# Editing a nanobody against a Photobacterium carrier domain-containing protein

The target is a carrier domain-containing protein from Photobacterium.

Target sequence: MKGSTMNKAEIINELCQYLETEVEDFCRETHLDTSFSRLGLDSMGHVQLSAILEKHTGQEIDPTLGFDYPTINSLINHLFSTAEEPANAL

Starting nanobody, numbered sequentially along the chain: QVQLQESGGGLVQPGGSLRLSCAASGSLSDSDLVGWYRQVPGKERELVATIFGEDYRKFADSARGRFTISRGNAKNTVYLQMNNLKPEDTAVYYCWSVGSRGPPTRTWGQGTQVTVSS

All structures and effects described here are model predictions, and none has been tested by experiment.

## 1. F59L

Binder F59, in CDR2, only grazes target E60. The predicted effect of leucine is neutral, and the starting design remains the parent sequence. L59 has no steady contact, and as the pose shifts, binder R64 loses its salt bridge to target E60 while small contacts form elsewhere. The ring seems to contribute little.

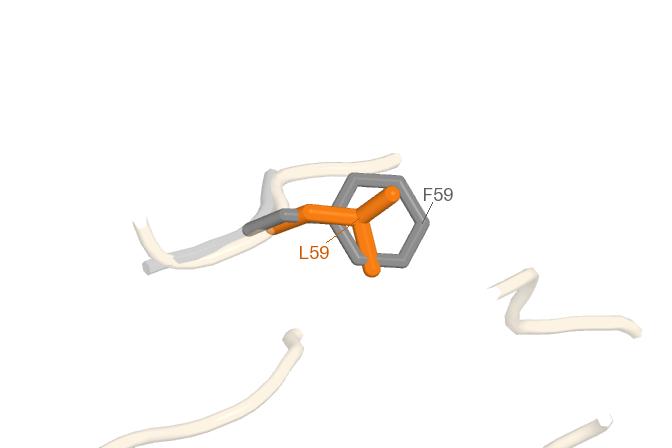
F59L, with the old binder laid onto the new pose; close-ups show old side chains in gray, new ones in orange and target residues in blue, though none is near enough here. Each close-up shows one of several predicted models, with close polar atoms joined by dashes; some don't hold up in repeat predictions, and the text doesn't count them.

## 2. L33F

In CDR1, binder L33 lies within reach of target S43, V47, P63 and T64 but hardly touches them. The predicted effect is strongly positive, and this mutant becomes the parent sequence. F33 packs against all of these and also reaches target H46 and F67, while the backbone of binder S31 gains a hydrogen bond to target S43. The larger, flat side chain probably fills a space that leucine leaves partly empty.

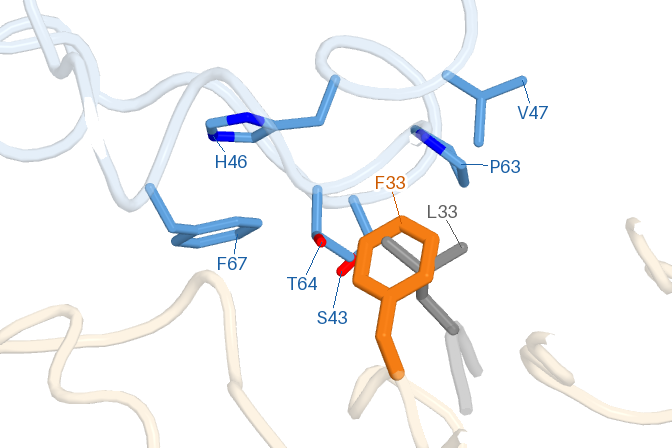
L33F among target S43, H46, V47, P63, T64 and F67.

## 3. S31D+F52L+P104G+T105S

Binder S31 bonds to target S43 through its backbone, and F52 in CDR2 packs on target S43, M44 and V47. In CDR3, P104 rests on target S37 and F67, while T105 has no steady partner. Together the edits have a positive predicted effect, and all are carried forward.

D31 keeps the backbone bond and adds further hydrogen bonds to target S43, despite the like charge of target D42 nearby. L52 retains S43 and M44, G104 only brushes F67, and S105 stays clear. Binder S100 also gains a bond to target S43. Tighter hydrogen bonding around that serine may explain the gain, but no edit is isolated.

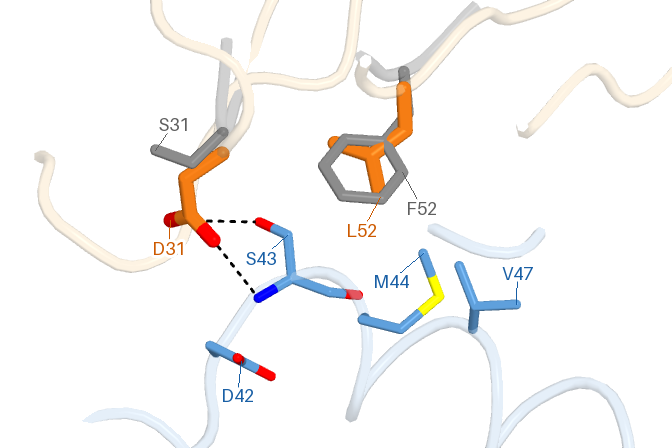
F52L and S31D beside target D42, S43, M44 and V47.

## 4. S29P+W96M+P103D

Of these binder residues, only W96 in CDR3 has a steady contact, packing on target T64. The predicted effect is again positive, giving a new parent sequence. P29 and D103 stay off the target, and M96 scarcely reaches it, but binder Y37 and R106 gain hydrogen bonds to target T64. Removing the bulky indole may let these polar groups approach, although the other edits could contribute through loop shape.

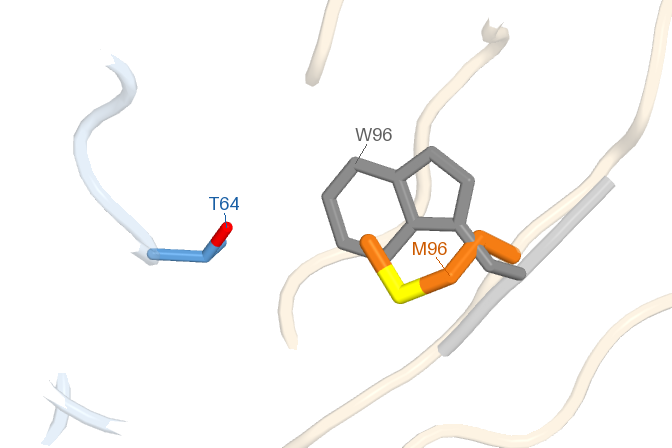
W96M next to target T64.

## 5. Y56R+F59Y+G104H+R106P

Binder Y56 in CDR2 packs on target V47 and P63, while F59 and G104 lightly touch target E60 and F67, respectively. Binder R106 bonds to target T64 and forms a salt bridge with D68. This combination has a strongly negative predicted effect and is discarded. No reliable pose emerges. Proline cannot supply arginine's polar contacts, and a charge at position 56 may suit the nonpolar patch poorly, but the causes cannot be separated.

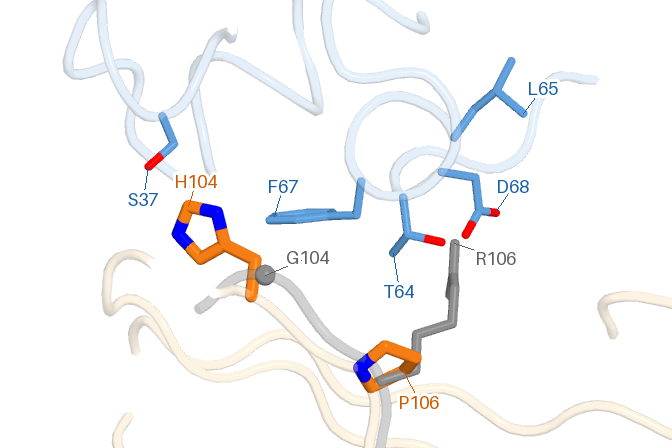
R106P and G104H laid onto the earlier pose, near target S37, T64, L65, F67 and D68.

## 6. Y56W

Here binder Y56, which covers target V47 and P63, is edited alone. The predicted effect is neutral, so tyrosine stays. W56 packs on the same residues, suggesting that either aromatic face serves and that the larger one finds nothing more to cover.

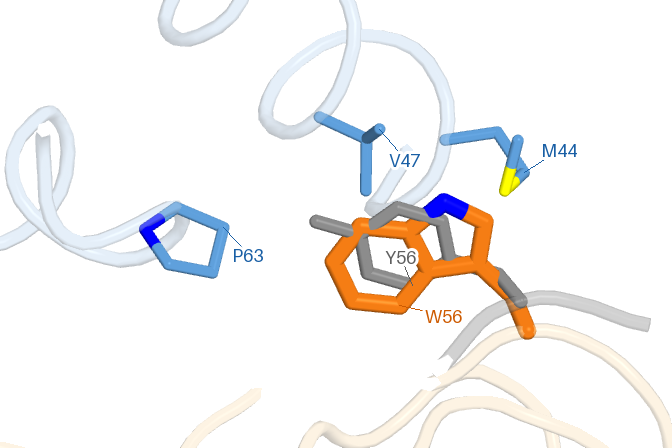
Y56W near target M44, V47 and P63.

## 7. F33Y+M96I+R106L

Binder F33 fills the site between target S43 and F67, M96 skims target T64, and R106 holds target T64 and D68. The predicted effect is strongly negative, leaving the parent sequence in place.

The pose shifts, and Y33 keeps only target V47, P63 and T64. I96 remains marginal, and L106 trades the polar bonds for packing on target F67. Binder R45 takes over the salt bridge to D68, but binder T50 and Y56 slip off target P63. The added hydroxyl may fit poorly in a snug site, though losing R106 could matter as much.

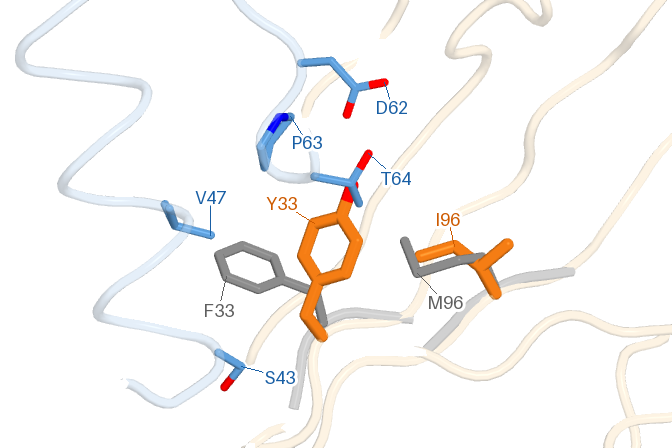
F33Y and M96I near target S43, V47, D62, P63 and T64, with the old binder laid onto the new pose.

## 8. D31N+L52F+G104V

The backbone of binder D31 bonds to target S43, L52 packs on target S43 and M44, and G104 sits at the edge of target F67. The mutant is set aside, with a strongly negative predicted effect. F52 matches leucine's contacts and V104 packs on F67, but N31 loses the backbone bond. The unedited binder F33 also lets go of target S43, H46 and F67. A displaced CDR1 may be responsible, and removing the like charge beside target D42 does not compensate.

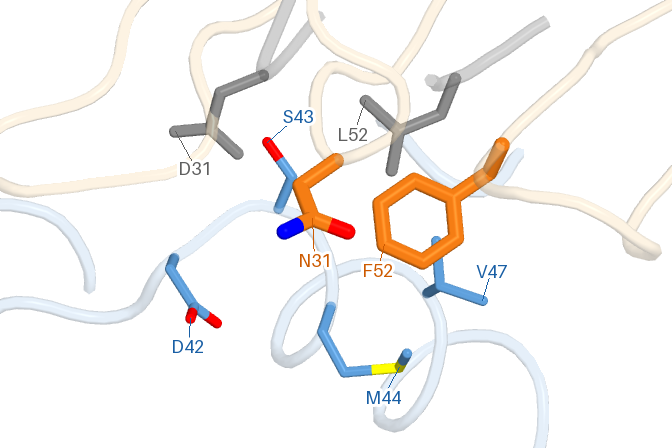
L52F and D31N beside target D42, S43, M44 and V47.

## 9. D31R+F59W+V98A

Binder D31 bonds to target S43, F59 grazes target E60, and V98 in CDR3 packs on target T64 and F67. The predicted effect is negative, and the edits are dropped. R31 preserves the backbone bond but makes no salt bridge with target D42, and W59 remains peripheral. A98 loses T64, while binder S100 and R106 lose hydrogen bonds to the target backbone, hinting at a less well seated CDR3.

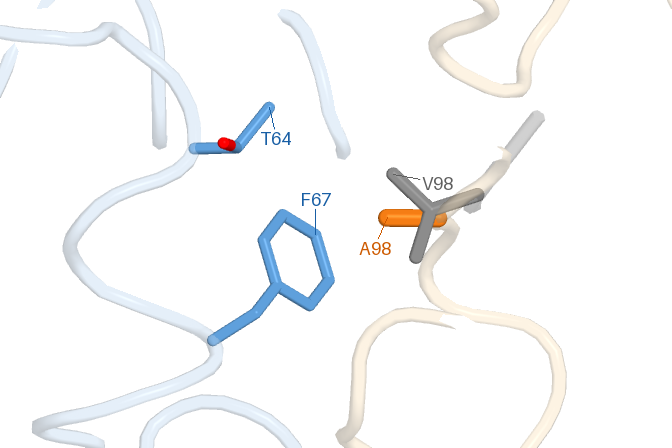
V98A beside target T64 and F67.

## 10. D31M+F33Y+Y56N+F59R

These edits replace binder D31 at target S43, F33 in the adjoining site, Y56 over target V47 and P63, and F59 near target E60. Their joint predicted effect is strongly negative, and none is kept. The mutant has no dependable pose to inspect. Altering both aromatic contacts along with position 31 plausibly removes too much support at once.

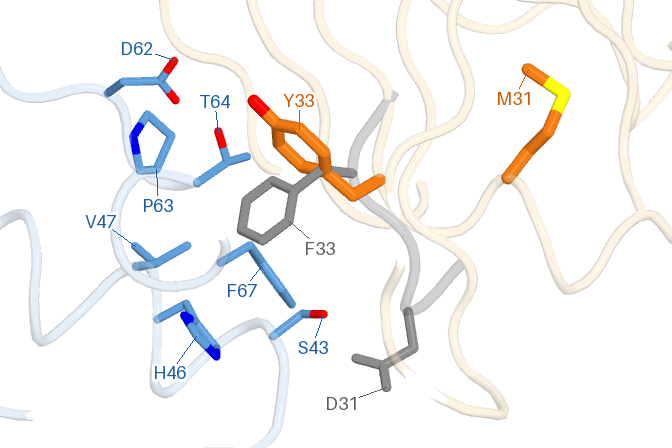
F33Y and D31M laid onto the earlier pose, near target S43, H46, V47, D62, P63, T64 and F67.

## 11. V98A

Binder V98, packed on target T64 and F67, now changes by itself. Alanine has a negative predicted effect, so valine is retained. As in mutant 9, A98 touches only F67, and binder S100 and R106 lose their bonds to the backbone of target S43 and T64, respectively. New salt bridges from binder R64 to target E60 and from R106 to target D62 do not compensate. Valine's bulk probably helps position the loop, and its loss could suffice to explain mutant 9.

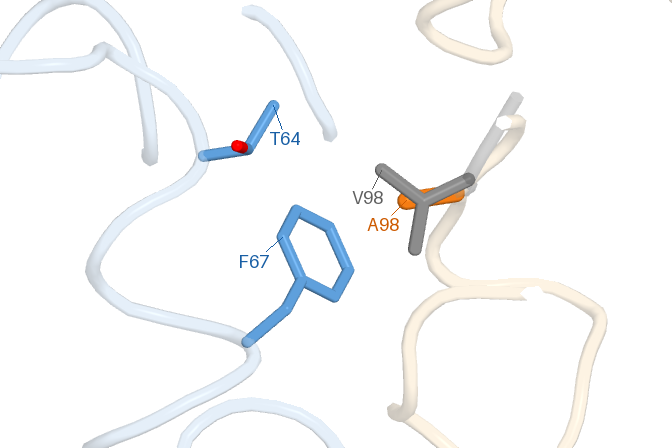
V98A on its own, with target T64 and F67.

## 12. F33L+F59E+V98I+G99L

Binder F33 packs broadly between target S43 and F67, and V98 covers target T64 and F67. Binder F59 just reaches target E60, as G99 does target S43 and F67. With a negative predicted effect, this mutant does not replace the parent sequence. I98 keeps valine's contacts, E59 stays marginal and L99 has no steady partner. L33 packs only on target S43, and binder Y56 and K58 leave target P63. Given mutant 2, the missing ring is a likely contributor.

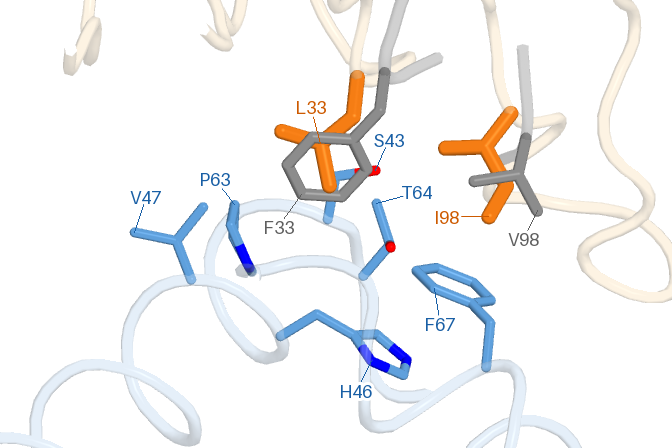
F33L and V98I among target S43, H46, V47, P63, T64 and F67.

## 13. D31M

Binder D31 sits close to target D42, with its backbone bonded to target S43. For methionine alone, the predicted effect is strongly negative, and aspartate stays. M31 makes no steady contact, binder F33 loses target H46 and F67, and binder Y37 loses its bond to target T64.

Mutant 8, with asparagine here, shows a similar loosening of F33, whereas serine and arginine allow the backbone bond. Position 31 therefore seems to help seat CDR1 and its phenylalanine, in a way that charge alone does not explain.

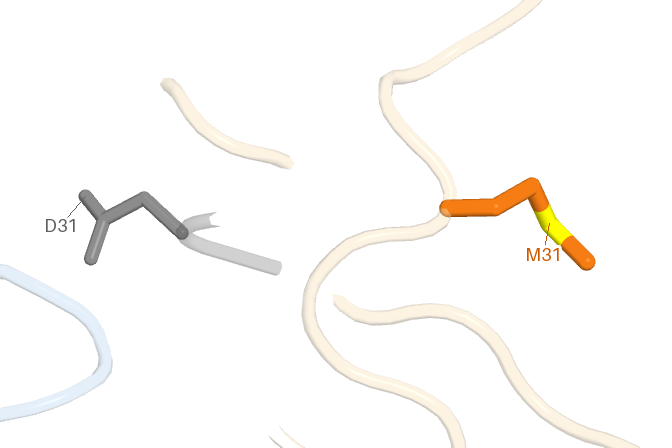
D31M, with the old binder laid onto the new pose and no target residue near enough to draw.

## 14. G104P

Binder G104 makes only glancing contact with target F67. Restoring the original proline is neutral in its predicted effect, and glycine is kept. P104 packs on F67 without evident benefit, which suggests that the gain in mutant 3 comes from its other edits.

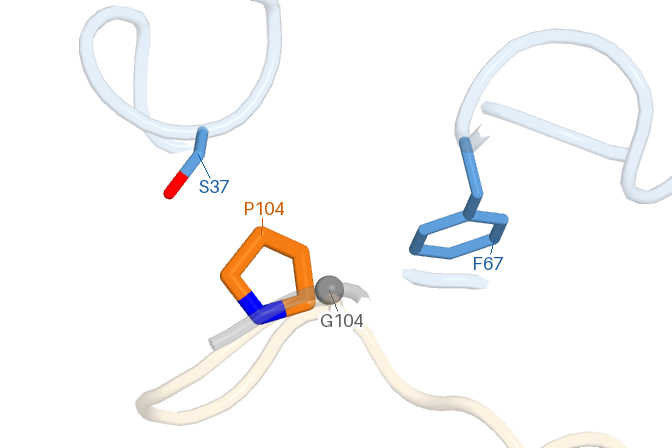
G104P near target S37 and F67.

## 15. R106K

Binder R106 bonds to the side chain and backbone of target T64 and pairs with target D68. The predicted effect is neutral, and the parent sequence stands. K106 keeps the salt bridge and a hydrogen bond to T64, though the bond to its backbone is lost, as is that from binder S100 to target S43. A long, positively charged side chain appears sufficient.

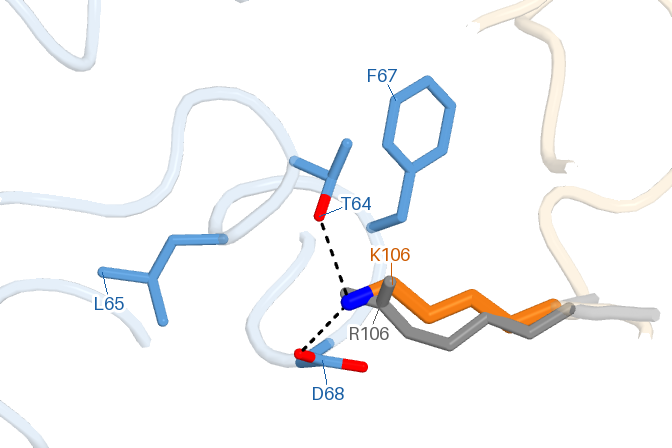
R106K beside target T64, L65, F67 and D68.

## 16. Y56I+G99F+S100R+R106Y

Binder Y56 covers target V47 and P63, G99 brushes target S43 and F67, and R106 engages target T64 and D68. Binder S100 packs on target D42 and F67 and bonds to the backbone of S43. The predicted effect proves strongly negative, and the mutant is rejected. Its pose is too uncertain to read. Large side chains at 99 and 100 may crowd the loop, while tyrosine cannot replace the salt bridge.

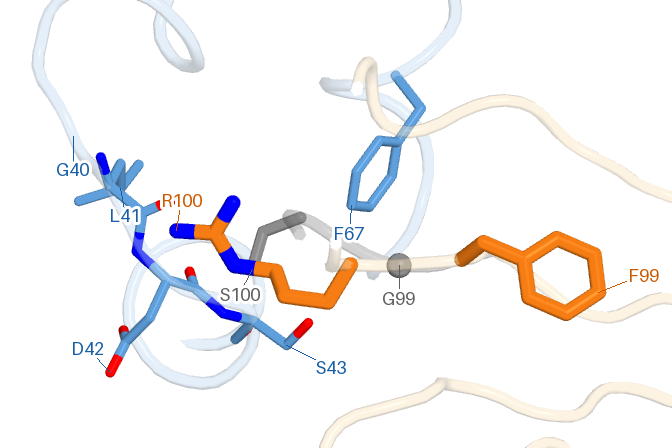
S100R and G99F laid onto the earlier pose, near target G40, L41, D42, S43 and F67.

## 17. T50A+K58T+V98L+S100D

In CDR2, binder T50 and K58 pack on target P63, and K58 also pairs with target E54. Binder V98 lies on target T64 and F67, and S100 on target D42, S43 and F67. These edits give a strongly negative predicted effect and are not adopted.

In the shifted pose, L98 keeps its packing, but A50 and D100 have no steady contact and T58 lacks the salt bridge. Binder F33 loses target S43, H46 and V47. Weaker CDR2 contacts and repulsion between binder D100 and target D42 are both plausible causes.

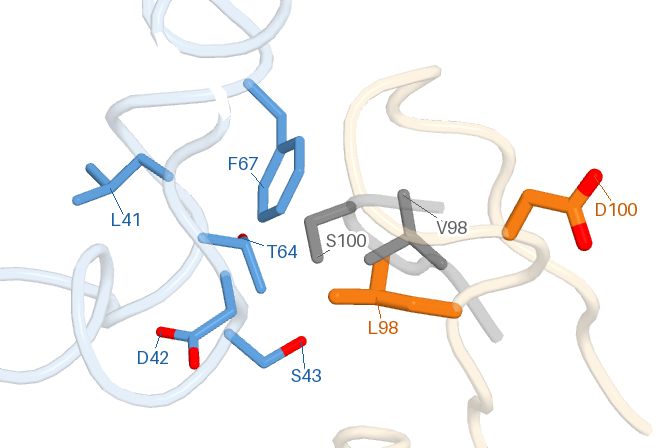
V98L and S100D near target L41, D42, S43, T64 and F67.

## What the predictions favor

The best design is mutant 4, which carries S29P+S31D+L33F+F52L+W96M+P103D+P104G+T105S. It has a confidently modelled interface and a strongly positive predicted effect relative to the start.

Final sequence: QVQLQESGGGLVQPGGSLRLSCAASGSLPDDDFVGWYRQVPGKERELVATILGEDYRKFADSARGRFTISRGNAKNTVYLQMNNLKPEDTAVYYCMSVGSRGDGSRTWGQGTQVTVSS

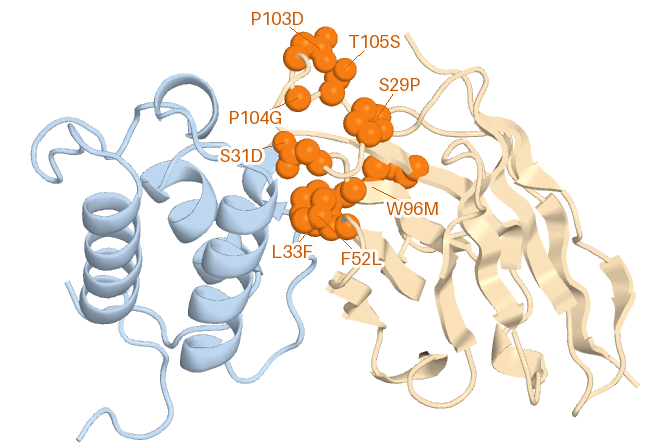
The final complex, with the target in pale blue, the binder in pale orange and the side chains that differ from the start as orange spheres.

The predictions favor phenylalanine at binder position 33, filling the site lined by target S43, H46, V47, P63, T64 and F67. Aspartate at 31, with its backbone bonded to target S43, appears to support that fit. Valine at 98 is preferred to alanine over target T64 and F67. Position 56 accepts tyrosine or tryptophan over target V47 and P63, and position 106 accepts arginine or lysine opposite target D68.

The favored interface also keeps binder Y37 bonded to target D62 and T64, L47 on target D62, T50 on target P63, L52 on target S43 and M44, K58 paired with target E54, and a small serine at 100 bonded to target S43. These contacts are not tested singly. Binder positions 59 and 104 tolerate the single edits tried.

The clearest things to avoid are methionine at 31 and leucine at 33, along with alanine at 98. Tyrosine at 33, nonaromatic residues at 56, large or charged residues at 99 and 100, and loss of the positive charge at 106 also appear unfavorable, though that evidence comes only from combined edits.